The target is a chemotaxis phosphatase CheX-like domain-containing protein from Acidobacteriota.

Target sequence: MRPANQVLANNRNQEEFPPLLEQSAREVFQIMLGCELDPPTEVPSPESFEFTAMVGLAGELCGVITFRCSAQSAMLITSKMLGGDSKYPDEQVWDAVGELCNVIAGTFKNKLTRISERCMLSVPTVITGANYSYHSLADSGCVEVLFTFSESVVSVSLEVHS

Starting binder: LDVEAEAEIKPGGLLVRIRAYDDDDLVNELYIRPSRAPDEDKTDVDVFLRIYYGDDPVSARVKIELDNEENSAKVELELDDDDN

Here is the predicted structure of the unmutated complex.
């Protein structure tokens, strides 16, 4: 249990963000993919994800929402988004992962009752490869929630920028 | 490590390729696809990565400026030799 140090509250009140981010990811997976997310089975190394999608937030909350998953999970996400019985080229996988992250970010934005509609989302950026990790420069730290999707861990994170 | 970045224009859109070399041996390769809206003039993307090879990761900042009217990209790569 973390100490409650809310006398120092600012636009970086991180206690409210993890539950909202988790709820956003669970809702999007259920609505878009028809899937429930399970608790994580392990804590993966940051360099173990092949796909990273990033959507920026600008306005009353500035930051980045990131979705990271394995290549196998990215392929499964794509298949479920597009109907589940077609084979997709790699470019469609990049699009699907980016769109998933965009919808998670939009859902999270809509759940922030203290932030007006003055929070805008950027266009998704997608990174793929092996043996890399996203490196945050955020001053106030990063919120990360982990889930098991099918049989692999996926990560949804928020970093807040001052 | 020697790290380089290059923009490739492909039929599916712009793709940025990051390659890391140990001496002359390619030891890592990443791709970044900045997705862009058709009605924007320019898009700026700033990505901070750690690239792993053995126990000596390299921090890299990849700055991408997309010119959607000219269908071109400018890529700048900044390496940071930190302590980990």
């Amino acid at each position: 249990m973390r100490p409650a140090n809310q006398v120092l509250a600012n636009n970086r009140n991180q206690e409210e963000f993890p539950p909202l981010l988790e709820q956003s990811a669970r809702e999007v997976f259920q609505i878009m993919l028809g899937c429930e997310l399970d608790p994580p089975t392990e804590v993966p190394s940051p360099e173990s994800f092949e796909f990273t999608a990033m959507v920026g937030l600008a306005g009353e909350l500035c930051g980045v929402i990131t979705f990271r998953c394995s290549a196998q999970s990215a392929m499964l996400i794509t298949s479920k988004m597009l109907g589940g019985d077609s084979k997709y080229p790699d470019e469609q996988v990049w699009d699907a992962v980016g769109e998933l992250c965009n919808v998670i970010a939009g859902t999270f934005k809509n759940k922030l009752t203290r932030i007006s509609e003055r929070c805008m989302l950027s266009v998704p950026t997608v990174i793929t490869g092996a043996n890399y990790s996203y490196h945050s420069l955020a001053d106030s730290g990063c919120v990360e929630v982990l889930f098991t999707f099918s049989e692999s861990v996926v990560s949804v994170s928020l970093e807040v920028h001052s | 490590l020697d790290v380089e970045a290059e923009a490739e224009i492909k039929p599916g859109g712009l793709l940025v390729r990051i390659r890391a070399y140990d001496d002359d041996d390619l030891v890592n390769e990443l791709y970044i696809r900045p997705s862009r809206a058709p009605d924007e003039d320019k898009t700026d993307v700033d990505v901070f990565l750690r690239i792993y090879y053995g126990d000596d990761p390299v921090s890299a900042r990849v700055k991408i400026e997309l010119d959607n009217e000219e269908n071109s990209a400018k890529v700048e790569l900044e390496l940071d030799d930190d302590d980990n």

All structures and binding outcomes here are computed predictions, not measurements.

The first candidate mutates the binder with Leu49Thr/Tyr52Ser/Ser59His. Tyr52 lies in a loop against the target's Glu47 and Asn131 to Ser133, while strand residues Leu49 and Ser59 make only light contact. Predicted affinity falls sharply, and no reliable binding mode emerges. Serine probably cannot fill the space of the aromatic ring, though all three mutations may contribute. The start remains the working design.

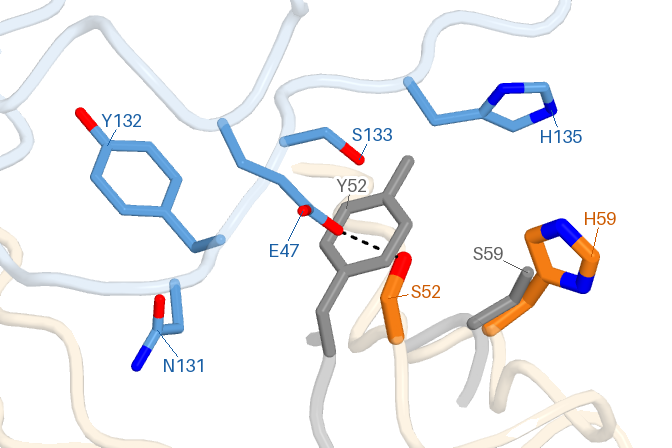
Tyr52Ser/Ser59His near target Glu47, Asn131 to Ser133 and His135, with old side chains gray, new ones orange and target residues blue. Only one of the repeated predictions is pictured each time, with dashes for its possible hydrogen bonds; the description keeps to bonds found in a majority of the models.

Glu40Asp/Leu49Val/Ile51Arg alters a loop residue without steady contact and two residues of strand 4 that skim the target between Asn131 and His135. The calculation strongly disfavors it and cannot settle on a complex. Shrinking one hydrophobic side chain and charging another may unsettle this strand.

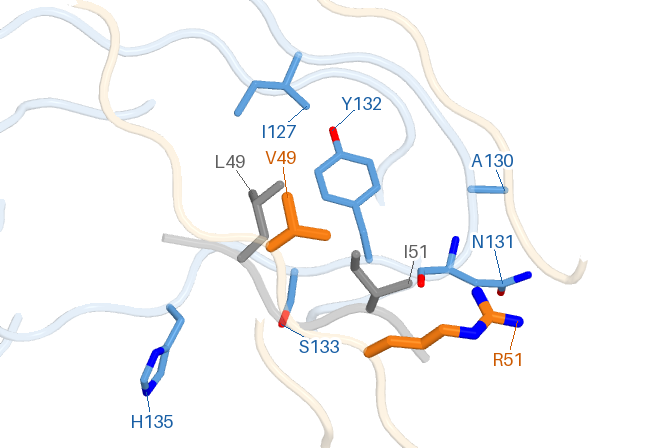
Leu49Val/Ile51Arg with target Ile127, Asn131, Tyr132 and His135.

Next comes Glu29Gln/Leu30His/Arg36Lys/Phe48Lys. Leu30 rests on target Gly129 and Tyr132, Phe48 rests on target His135 and Leu137, and the other two are peripheral. Predicted binding is greatly reduced. The binder docks differently, with His30 at target Met54 and Tyr134 and Lys48 at target Trp94, suggesting that the lost hydrophobic groups help position it.

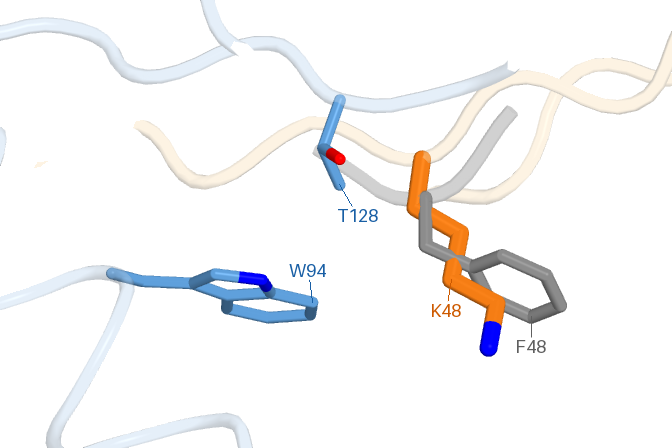
Phe48Lys with target Trp94 and Thr128.

Gly12Asn/Ala37Val changes two loops, where Gly12 grazes target Glu91 and Ala37 has no lasting partner. The pair is predicted to be neutral and is not kept. Asn12 hydrogen-bonds to Glu91, and binder Ser35 to target Thr125, but such bonds may do little more than replace bonds to water.

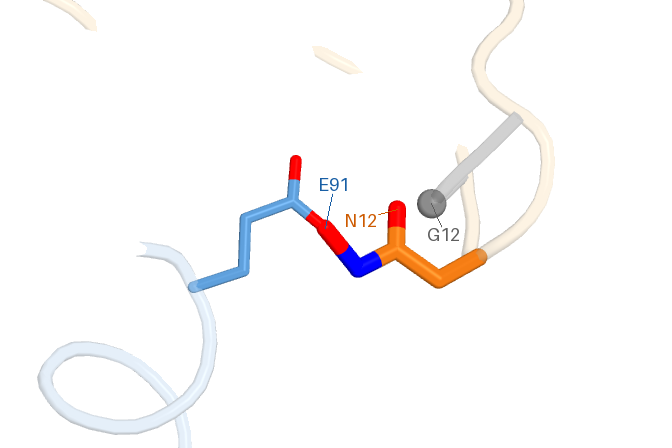
Gly12Asn beside target Glu91.

In Val45Ile/Ile51Leu, the original strand 4 residues lightly touch target Thr125 and Asn131, respectively. Predicted binding is essentially unchanged, and the working design stays. Both replacements remain at the fringe, which may explain the tolerance, although binder Leu30 slips off target Gly129.

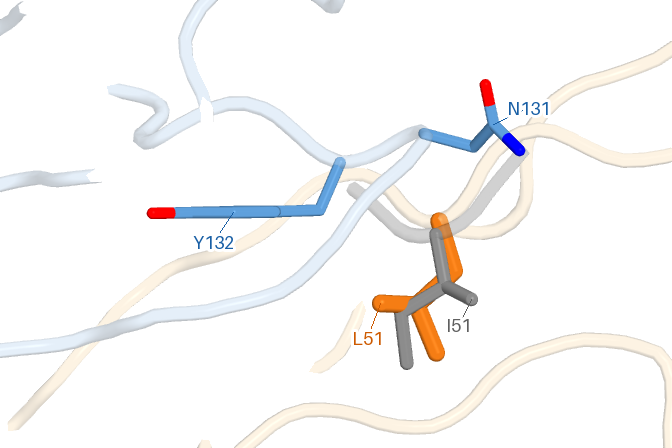
Ile51Leu near target Asn131 and Tyr132.

Leu30Ser/Ser35Thr acts on strand 3, where Leu30 covers target Gly129 and Tyr132, and Ser35 meets target Val123 and pairs with the backbone of Pro124. This candidate comes out far behind in the prediction. The binder shifts, taking Thr35 to target Glu47, Asn131 and Tyr132. Losing leucine's hydrophobic anchor is a plausible cause, but threonine may also fit poorly.

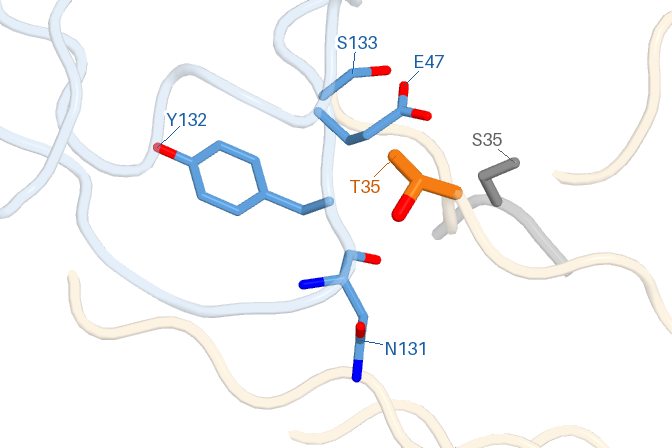
Ser35Thr with target Glu47 and Asn131 to Ser133.

Tyr31Met/Ser35Ile/Glu40Ile/Val45Asn replaces that serine again, two marginal residues, and Tyr31, which leans on target Trp94 and Thr128. The set is predicted to be strongly deleterious, leaving no dependable docking. Isoleucine, like threonine, branches close to the backbone and might crowd position 35, though its effect is not isolated.

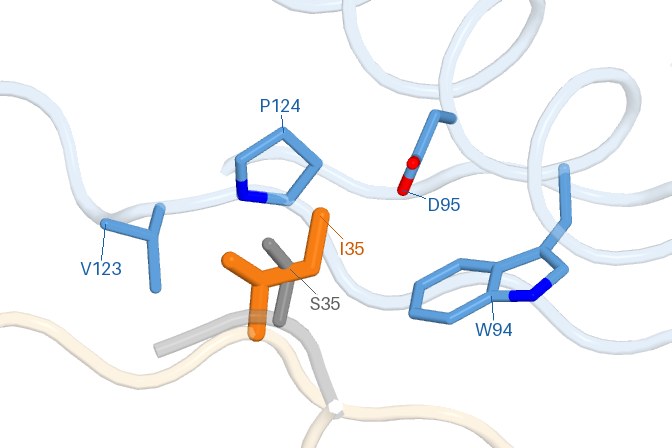
Ser35Ile with target Trp94, Asp95, Val123 and Pro124.

Ile32Asn/Arg36Trp/Arg50Leu/Tyr52Asn involves the contacts of Ile32 with target Ile127, Arg50 with target His135, and Tyr52 around target Tyr132; Arg36 only brushes target Val123. Predicted affinity falls steeply, and the binder's placement becomes uncertain. The two small, polar asparagines probably give up too much nonpolar surface.

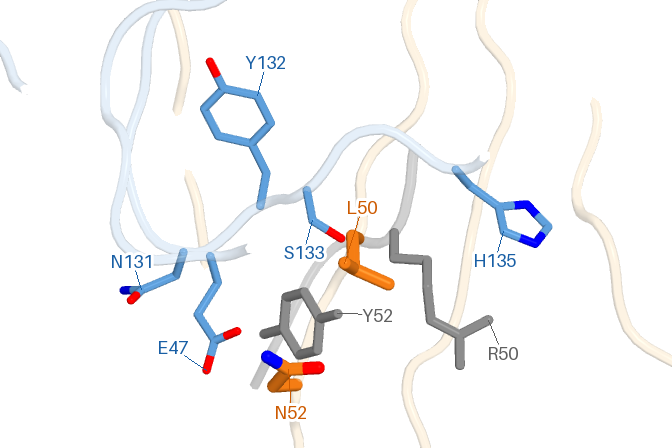
Arg50Leu/Tyr52Asn near target Glu47, Asn131 to Ser133 and His135.

Gly12Asp/Tyr31Lys/Ile32Ser/Arg50Glu changes residues facing the target's Glu91, Trp94, Ile127 and His135, respectively. It is heavily disfavored by the calculation, with no well-defined complex. Strand 3 loses a ring and a hydrophobic side chain together, a likely cost, and Asp12 may repel Glu91.

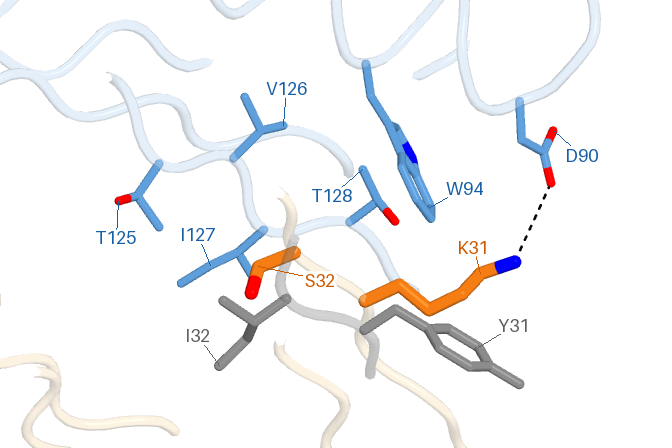
Tyr31Lys/Ile32Ser with target Trp94 and Thr125 to Thr128.

Phe48Arg/Arg50Pro replaces two residues that flank target His135 and pair with the target backbone at His135 and Ser133. Predicted binding is drastically reduced, and no trustworthy arrangement is found. Proline lacks the amide hydrogen used in strand pairing, so it probably disrupts this edge, while arginine seems a poor partner for target Leu137.

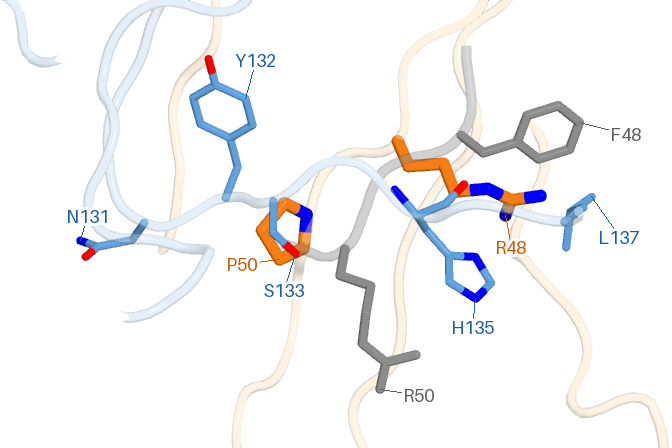
Phe48Arg/Arg50Pro with target Ser133, His135 and Leu137.

Leu30Met/Pro34Ala/Ser35Thr/Leu49Gln revisits Leu30 at target Tyr132 and Ser35 at target Val123, along with two lightly engaged strand residues. It finishes far behind in the prediction. Without a credible complex, contacts cannot explain why, although every earlier candidate altering Leu30 or Leu49 also loses.

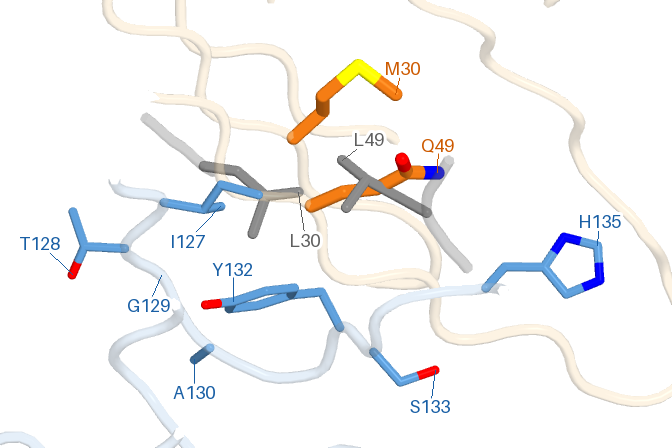
Leu30Met/Leu49Gln near target Ile127, Gly129, Tyr132 and His135.

Ile32Thr/Ile51Val shortens two isoleucines, the first seated on target Ile127 and the second just reaching target Asn131. Predicted affinity falls a long way, and the docking is unresolved. Polarity beside Ile127 is the likelier problem, since Ile51 makes so little contact.

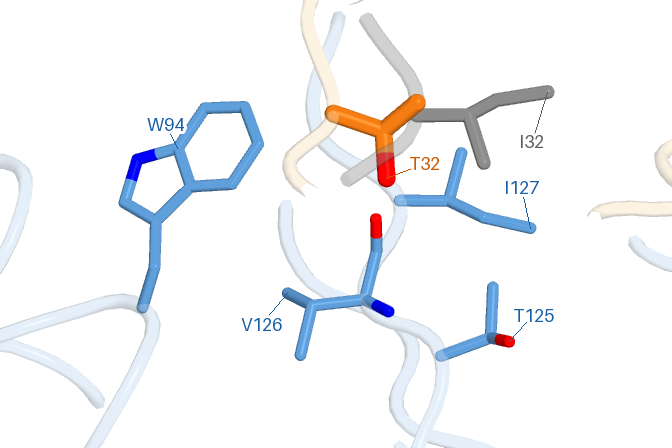
Ile32Thr with target Trp94 and Thr125 to Ile127.

Asn28Ser/Phe48Asp/Tyr52His changes the rings at target His135 and Tyr132, plus Asn28, which hydrogen-bonds to the target backbone at Ala130 and Asn131. The combination is predicted to be deleterious. Ser28 loses those bonds, and Asp48 keeps its backbone pairing but not its packing against target His135 and Leu137. His52 preserves most of tyrosine's contacts, perhaps limiting the damage.

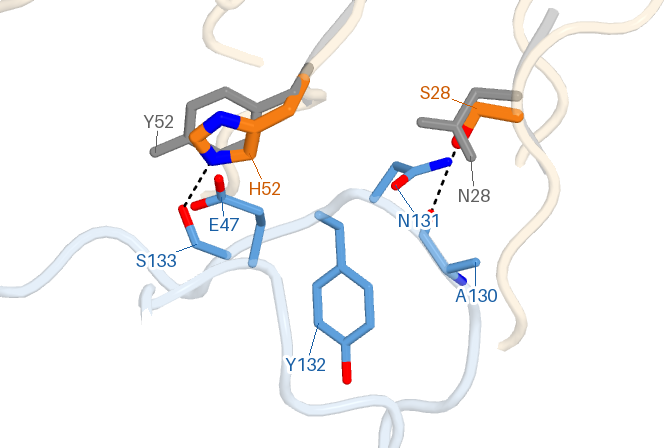
Asn28Ser/Tyr52His near target Glu47 and Ala130 to Ser133.

The next candidate is Tyr31His/Arg33Lys/Phe48Tyr. Tyr31 and Arg33 both lie against target Trp94, Arg33 also bonds to target Asp95 and the Glu91 backbone, and Phe48 covers target His135 and Leu137. Predicted affinity rises, and this becomes the working design. Lys33 retains Trp94 and the Asp95 salt bridge, Tyr48 keeps the ring's contacts, and binder Ser35 settles onto target Pro124. Yet His31 packs less and the Glu91 bond disappears, so the contacts do not clearly explain the gain.

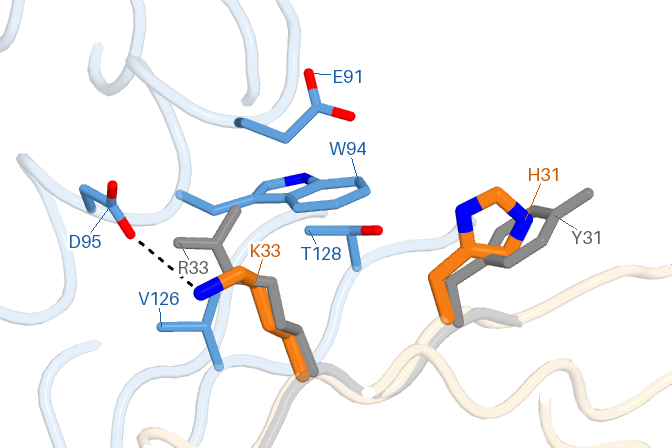
Tyr31His/Arg33Lys with target Glu91, Trp94, Asp95, Val126 and Thr128.

On that background comes Pro34Gln/Ser35Gln/Val47Ile/Arg50Asp. Pro34 and Ser35 sit by target Pro124, Val47 touches target Met54, and Arg50 lies along target Ser133 and His135. Predicted binding is improved, and all four mutations are carried forward. Ile47 additionally reaches target Ile127 and Tyr134, while the other three keep similar contacts. Elsewhere, binder His31 meets target Trp94 and Lys33 adds a salt bridge to target Glu91. Fuller hydrophobic packing by isoleucine is a reasonable explanation, but no mutation can be credited alone.

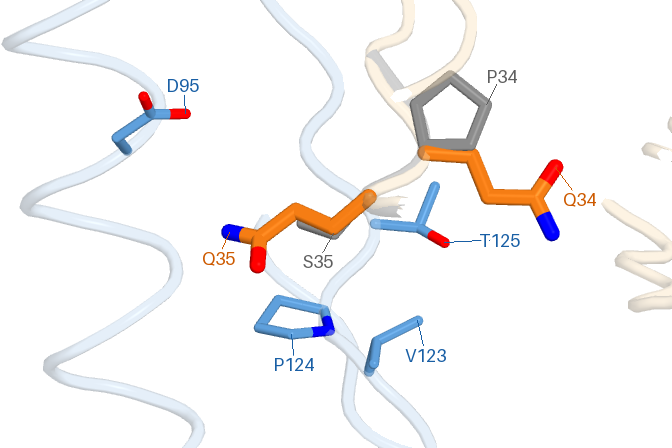
Pro34Gln/Ser35Gln near target Asp95 and Val123 to Thr125.

Thr43Gln/Glu69Lys changes a strand 4 residue and a loop residue, neither in steady contact with the target. The pair comes out ahead in the prediction and joins the working design. Gln43 merely grazes target Val123, Lys69 finds no partner, and binder Asn28 loses its bond to target Ala130. These contacts do not account for the result, though added positive charge might suit the acidic target.

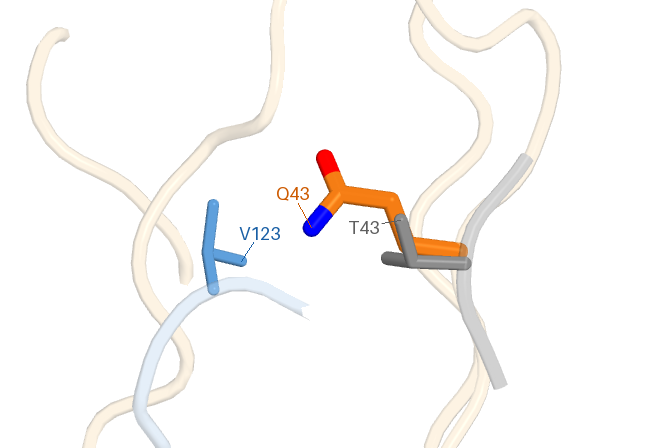
Thr43Gln beside target Val123.

Leu30Phe/Tyr48Asn enlarges the residue on target Gly129 and Tyr132 and removes the ring over target His135 and Leu137. The calculation disfavors it, so it is dropped. Phe30 makes only glancing contacts and binder Leu49 loses its packing with Tyr132, whereas Asn48 keeps the same partners. Phenylalanine may be the wrong shape here, and asparagine may bury less surface.

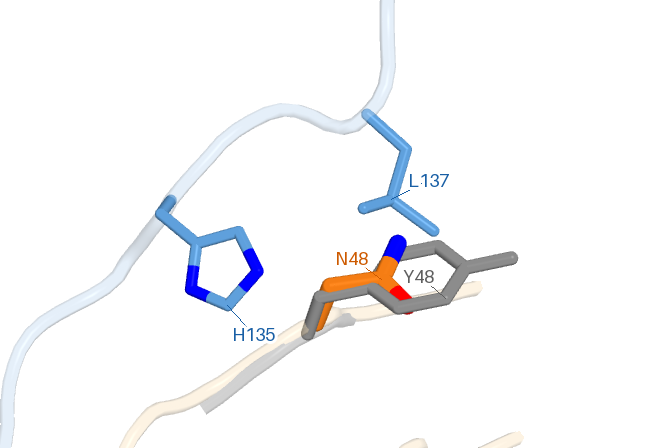
Tyr48Asn with target His135 and Leu137.

Gln34Leu/Gln35Phe replaces one glutamine that skims target Pro124 and Thr125 and another resting on target Val123 and Pro124. Predicted binding is about unchanged, and the pair is not adopted. Phe35 extends to target Asp95, Gly98 and Val126, but binder Leu49 loses its packing with target Tyr132, so gains and losses may cancel.

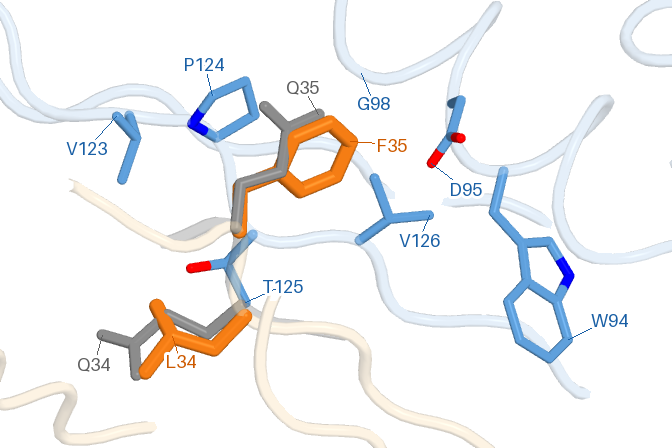
Gln34Leu/Gln35Phe with target Asp95, Gly98 and Val123 to Val126.

The best design overall carries Tyr31His/Arg33Lys/Pro34Gln/Ser35Gln/Thr43Gln/Val47Ile/Phe48Tyr/Arg50Asp/Glu69Lys. It comes out far ahead of the start in the prediction, with a confidently modeled interface.

Final binder: LDVEAEAEIKPGGLLVRIRAYDDDDLVNELHIKQQRAPDEDKQDVDIYLDIYYGDDPVSARVKIELDNKENSAKVELELDDDDN

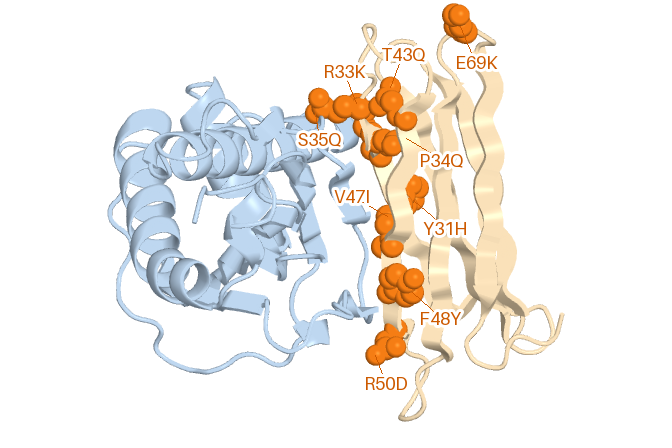
The final complex, with the target pale blue, the binder pale orange and side chains that differ from the start as orange spheres.

The predictions favor a binder that pairs backbone to backbone along two stretches of this target: binder positions 31, 33 and 35 with target Thr128, Val126 and Pro124, and positions 48, 50 and 52 with target His135, Ser133 and Asn131. Between these edges, they favor aliphatic side chains, with binder Leu30, Ile32, Ile47 and Leu49 covering target Met54, Ile127, Tyr132 and Tyr134.

Around that core, the preferred designs have an aromatic ring at 48 over target His135 and Leu137, tyrosine at 52 by target Glu47 and Tyr132, and Leu15 and a ring at 31 against target Trp94. A positive side chain at 33 engages target Glu91 and Asp95, with binder Lys10 also bridging to Glu91. Position 35 accepts serine, glutamine or phenylalanine, and position 50 accepts arginine or aspartate, suggesting that backbone pairing there matters more than size or charge.

Because the mutations come in groups, individual preferences remain inferences. Still, the predictions argue against polar residues in the aliphatic core, losing the rings at 31, 48 or 52, threonine or isoleucine at 35, and proline where the backbone must pair with the target.